Biochemist: The target is C-type lectin domain family 3 member A homolog, from Branchiostoma.

Target sequence: MKLRETCYKIFYNMKTFYQAGAACRGSAQGGTLAMPRDSETNDFLRAKLNGVYRYFWFGLTYLHREGRSIWIDGTPLSPDKFNAYDLGKPDNQGDCVAYCTSTKIPMWGNGPCLWRAPYICQIIPGQG

Starting binder sequence: NNELIEYPGVYFLRMGAVVYFVDDEGFPVLIPASELKEILKVAKKDPSKVKEYLEKQGWKGHELDEEQKETLKEVLKEAREEQAKQ

This is the structural model for those sequences.
Amino acid sequence: MKLRETCYKIFYNMKTFYQAGAACRGSAQGGTLAMPRDSETNDFLRAKLNGVYRYFWFGLTYLHREGRSIWIDGTPLSPDKFNAYDLGKPDNQGDCVAYCTSTKIPMWGNGPCLWRAPYICQIIPGQG
Amino acid sequence: NNELIEYPGVYFLRMGAVVYFVDDEGFPVLIPASELKEILKVAKKDPSKVKEYLEKQGWKGHELDEEQKETLKEVLKEAREEQAKQ
Repeated sequence: MKLRETCYKIFYNMKTFYQAGAACRGSAQGGTLAMPRDSETNDFLRAKLNGVYRYFWFGLTYLHREGRSIWIDGTPLSPDKFNAYDLGKPDNQGDCVAYCTSTKIPMWGNGPCLWRAPYICQIIPGQG
Repeated sequence: NNELIEYPGVYFLRMGAVVYFVDDEGFPVLIPASELKEILKVAKKDPSKVKEYLEKQGWKGHELDEEQKETLKEVLKEAREEQAKQ
């Protein structure tokens, strides 16, 4: 799957957040968990999710001490940036973020990083 | 970056810009990698003090159920194996 020079792939073999990140890095040079930073990317990804699975990991974390989210590349999710958290999220139930398909339109929810779930990887091919 | 750093009873799993801290009893929490250096000083002196130190800094862990504890053992085993390949 490709959107604007970034390739995405959904993996359905159930992994914890750490294992999923490692798998993304091992699947391609420069691979990482996906980081949907705008509504177009978010809509593109969530339209591809198989609702048989409740959760899909992607590359966002919740730093509950500060009540802030940070992308796994270190970019903060600032209050003025795109945010697709479901109502009442993030909360104190866990530090890793996934798409939750329990609603008709998948939204972001945080949960325990040791849960096993499908996950979404991305790569940005090099430019010559 | 798949770095695992461990001391007796405490584990740090680096996931890019964040570090996943957990101990043998639980207390998993994500910490910014930028804070890791100071936390490792505590772990080096006395690993059993890391949880208390983090709690004093305002970090709050989550309780692990038995299934999650077994999953943690598997994650640590894989992280050790992956690190050994590097």

Structural biologist: All structures and binding effects here come from prediction, and none from laboratory measurement.

Biochemist: What does the first trial, L30→V + L72→V + A79→I, do?

Structural biologist: Predicted binding is greatly reduced. Binder strand residue L30 rests against target T61, L63 and D95, and the shorter valine no longer reaches L63. The two helix substitutions keep their contacts, so that lost hydrophobic packing is a plausible cause.

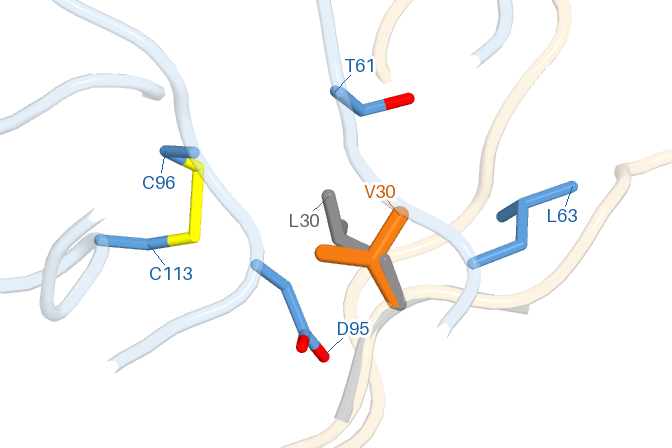
L30→V near target T61, L63 and D95, with the old side chain gray, the new one orange and target residues blue. In every panel, a dashed line is a polar contact in that particular model; the description keeps to bonds found in a majority of the models.

Biochemist: And N2→E + V18→A + V75→T?

Structural biologist: That is a poorer predicted binder. Position 2 loses its hydrogen bond to target R25, while position 18 has little contact either way. Helix residue V75 lies against target T16, Y18 and Q19, but the more polar threonine keeps only Y18.

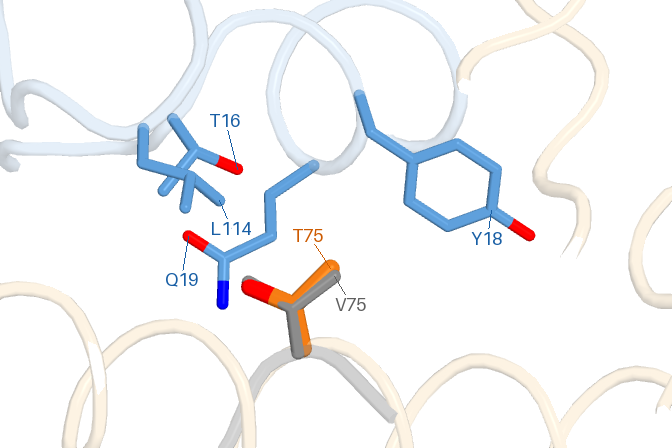
V75→T beside target T16, Y18 and Q19.

Biochemist: What about G16→E + D23→N + W59→Y?

Structural biologist: Predicted binding is improved, and this becomes the parent. In one binder loop, E16 supplies a side chain that hydrogen-bonds to target T32 and leans on I72, while neighboring A17 gains contact with D73. In another, Y59 keeps tryptophan's packing against target R65 and adds a hydrogen bond. N23 makes no lasting contact. Either loop could account for the gain.

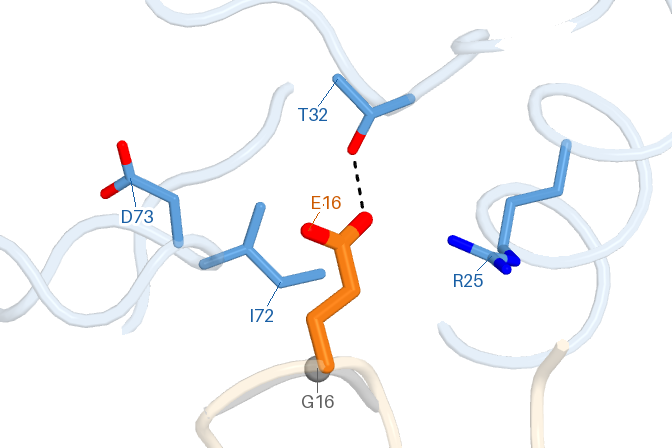
G16→E with target T32, I72 and D73.

Biochemist: Next is A17→V + P32→L + E35→H.

Structural biologist: It is predicted to be severely damaging, with no reliable binding arrangement. In the parent, A17 forms a backbone hydrogen bond with target I72, P32 sits against L63, and E35 pairs with R65. Crowding or loss of that salt bridge might be responsible.

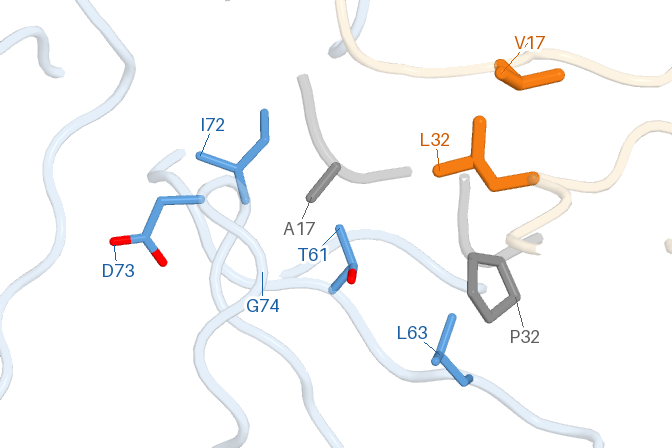
P32→L and A17→V overlaid on the parent's pose, near target L63, I72 and D73.

Biochemist: How does L64→A + V75→P fare?

Structural biologist: It is a much poorer predicted binder that cannot be placed with confidence. Alanine shortens the loop side chain that meets target L114, and proline may distort the helix facing target T16, Y18 and Q19.

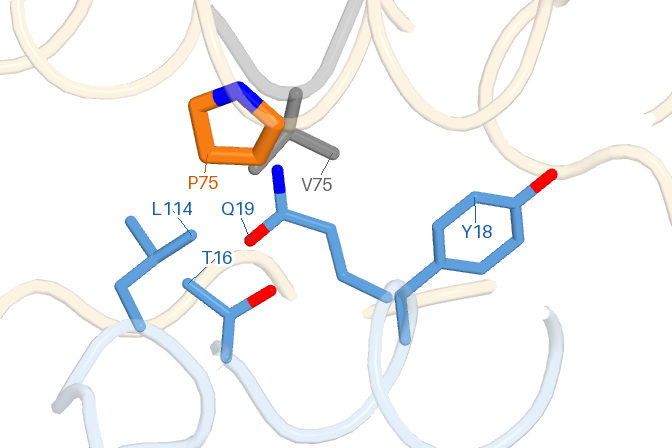
V75→P overlaid on the parent's pose, near target T16, Y18 and Q19.

Biochemist: And M15→K + L64→Y + V75→A?

Structural biologist: Predicted binding is sharply reduced, and the placement is again uncertain. Lysine puts a charge where binder strand residue M15 meets the rings of target F17 and Y18. Positions 64 and 75 also change size, so the blame cannot be assigned.

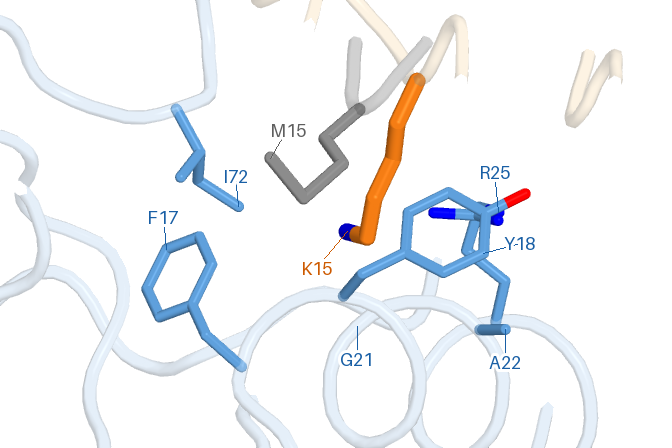
M15→K near target F17 and Y18.

Biochemist: What happens with Y20→I + P28→S?

Structural biologist: This is a better predicted binder and the new parent. Strand residue I20 keeps tyrosine's contact with target C113 but gives up L114, which binder Q68 now touches in place of T71. S28 has no steady partner. Isoleucine and serine may suit their strands better, though the contacts offer no clear explanation.

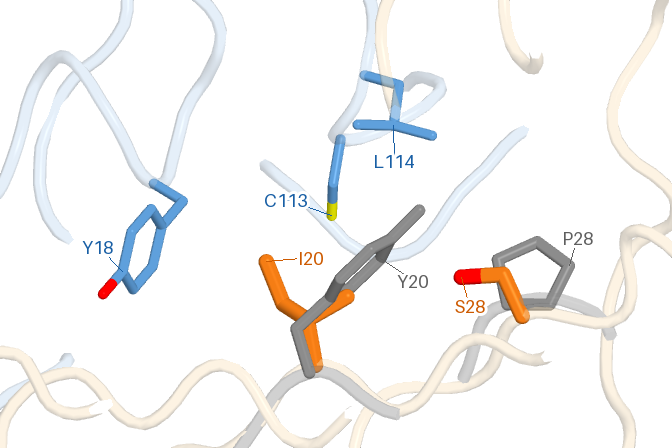
Y20→I and P28→S with target Y18, C113 and L114.

Biochemist: Then E74→S + A79→L?

Structural biologist: The pair is predicted to be damaging. On the binder helix, a salt bridge to target R116 becomes a hydrogen bond, while L79 reaches target Y18. Binder N2 and E16 lose hydrogen bonds elsewhere, so the cost may be indirect.

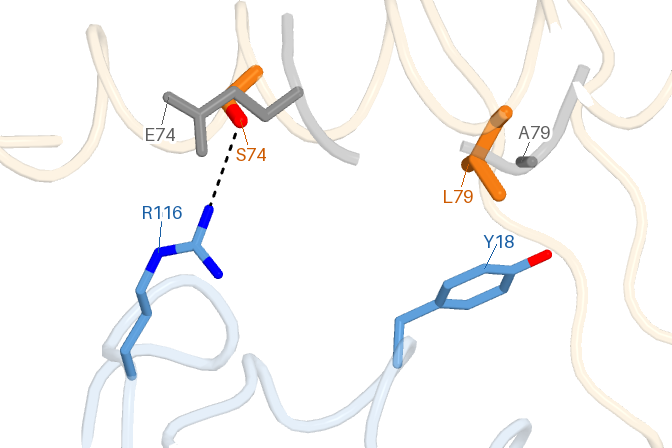
E74→S and A79→L beside target R116 and Y18.

Biochemist: What does E16→A + I20→T give?

Structural biologist: A poorer predicted binder. Alanine cannot hydrogen-bond to target T32 and only grazes I72, and binder A17 loses D73. The smaller, polar T20 also lets go of target C113.

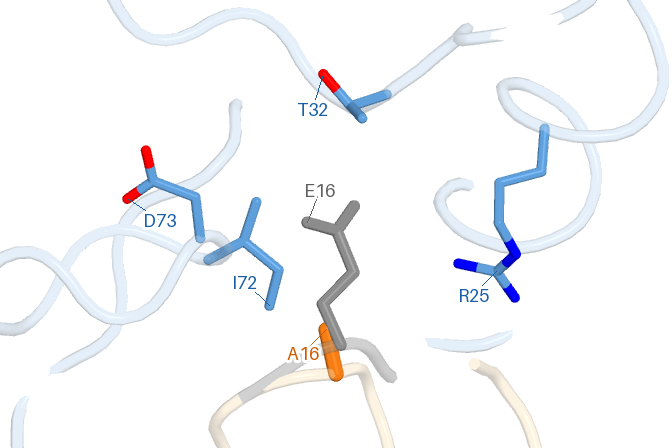
E16→A near target T32, I72 and D73.

Biochemist: And N2→V + L30→F + E78→T?

Structural biologist: Predicted binding is greatly reduced. F30 trades target L63 for C96 and C113, and binder I20 loses C113, suggesting that the ring intrudes on its neighbor. V2 drops a hydrogen bond to the backbone of target Y18, while T78 keeps the one to Q19.

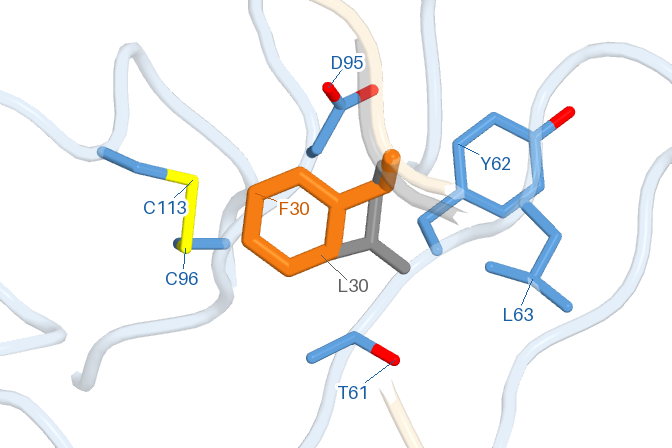
L30→F among target T61, L63, D95, C96 and C113.

Biochemist: How about E16→Q + T71→G + A79→L?

Structural biologist: Predicted binding is reduced. Q16 preserves the contacts with target T32 and I72, and L79 adds packing on Y18, although binder A17 loses D73. Position 71 hardly touches the target, but glycine may destabilize its helix.

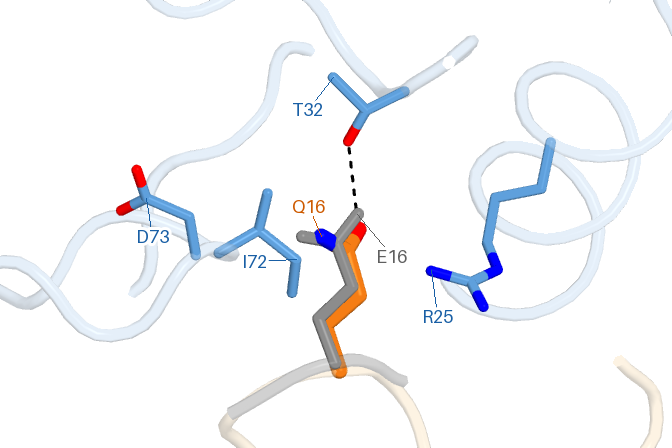
E16→Q near target T32, I72 and D73.

Biochemist: What comes of H62→K + E74→T?

Structural biologist: It is predicted to be tolerated, and the parent stays. Loop residue 62 moves from target H64, G94 and D95 to a hydrogen bond with the backbone of N92. The salt bridge to target R116 disappears, as do binder E16's contacts, so neither seems essential.

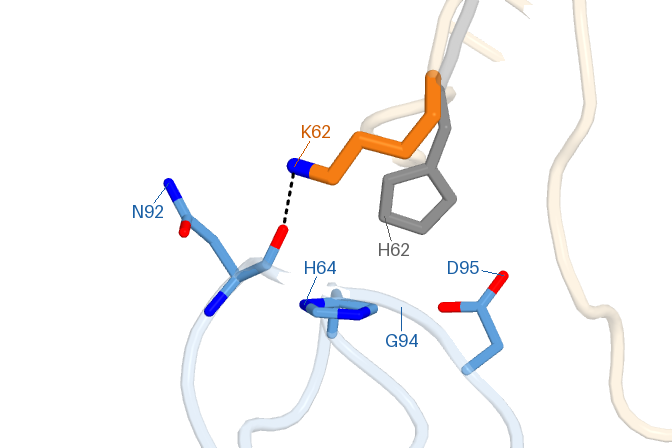
H62→K with target H64, N92, G94 and D95.

Biochemist: And E3→K + L4→M + E82→D?

Structural biologist: Predicted binding is essentially unchanged. Strand positions 3 and 4 only brush target Y18, and 82 has no regular partner, which probably explains the tolerance. Binder E16 again loses its contacts, while L72 gains target L114.

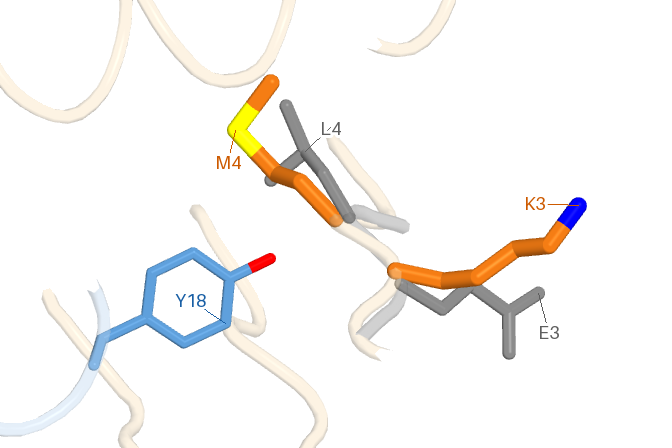
E3→K and L4→M near target Y18.

Biochemist: Next, V18→I + L30→S?

Structural biologist: That is a far poorer predicted binder. Strand residue I18 adds contacts with target T61 and I70. S30 gains a hydrogen bond to target D95 but leaves T61 and L63, and the bond probably cannot replace leucine's nonpolar packing.

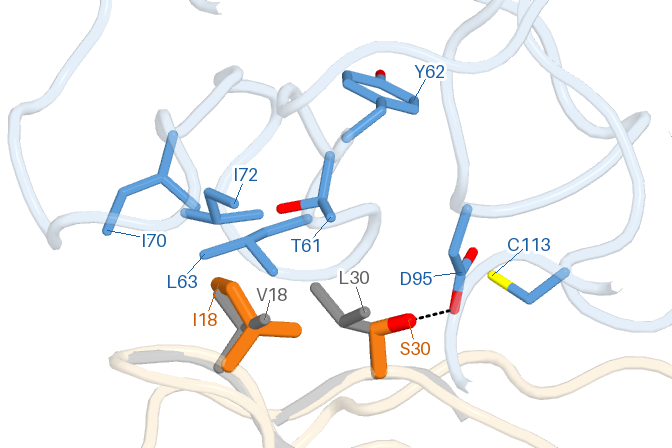
L30→S and V18→I among target T61, L63, I70, I72 and D95.

Biochemist: What about L30→F + Y59→K + E74→D?

Structural biologist: The combination is predicted to be strongly damaging. F30 keeps target L63 this time but loses its backbone hydrogen bond to D95, and binder I20 again loses C113. K59 leaves target R65 to pair with E66, and binder E35's salt bridge to R65 breaks. D74 still pairs with target R116.

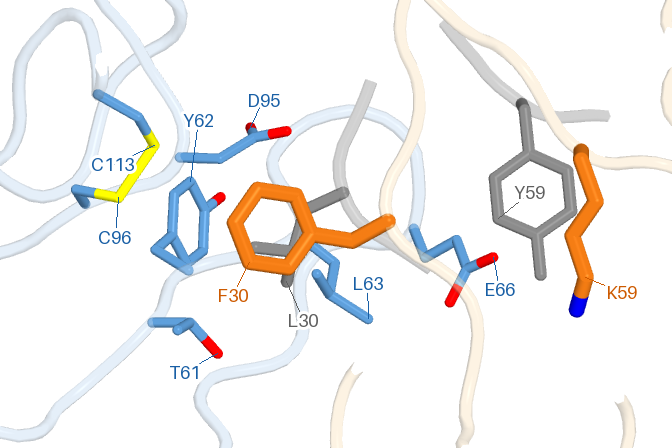
L30→F and Y59→K with target L63, E66, D95 and C113.

Biochemist: And L13→F + L72→M?

Structural biologist: Predicted binding stays about the same. Strand residue F13 lies against target Y18 as leucine does, and helix residue M72 makes fuller contact with L114. Both sites seem to accept another nonpolar side chain without benefit.

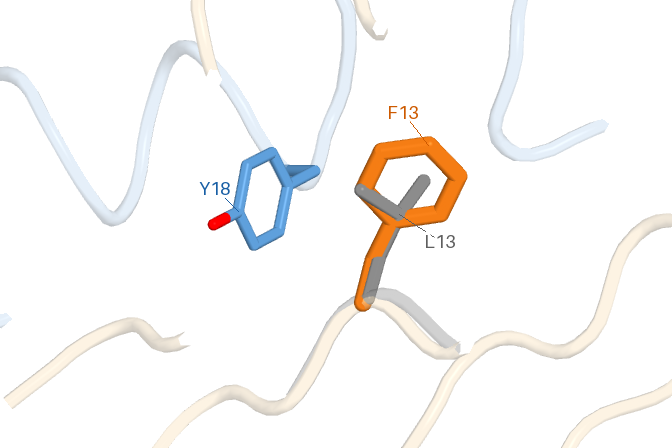
L13→F beside target Y18.

Biochemist: Which design is best overall?

Structural biologist: The one carrying G16→E + Y20→I + D23→N + P28→S + W59→Y. It is a far better predicted binder than the start, with a confidently modelled interface.

Final sequence: NNELIEYPGVYFLRMEAVVIFVNDEGFSVLIPASELKEILKVAKKDPSKVKEYLEKQGYKGHELDEEQKETLKEVLKEAREEQAKQ

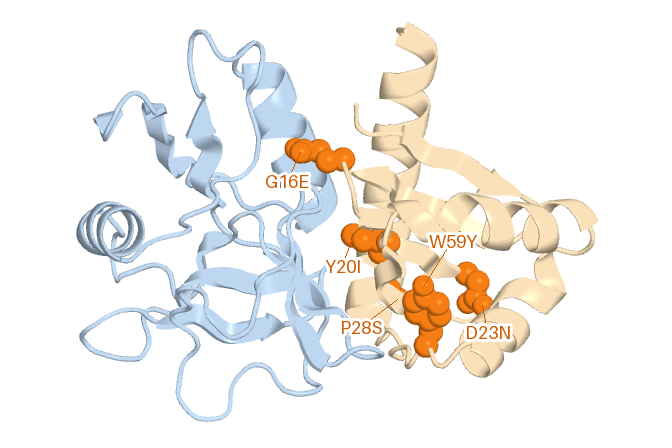
The final complex, with the target pale blue, the binder pale orange and side chains that differ from the start as orange spheres.

Biochemist: So what does this target want from a binder?

Structural biologist: No substitution appears alone, so each preference is an inference. The predictions favor leucine at binder position 30, against target T61, L63 and D95: every variant with valine, serine or phenylalanine there does much worse. They also favor nonpolar side chains on two other patches, with binder L13, M15 and V75 around target Y18, and binder I20 and L64 at target C113 and L114.

Among polar contacts, they favor binder Y59 and E35 on target R65, and a small A17 with its backbone bonded to target I72. Binder E16 and N2 belong to the best combination, though E16's contacts can lapse without cost. Binder positions 3, 4, 62, 74 and 82 allow some variation.

The predictions argue against charging or shrinking the main nonpolar side chains, placing proline or glycine in the contacting helix, and adding bulk merely to gain contacts.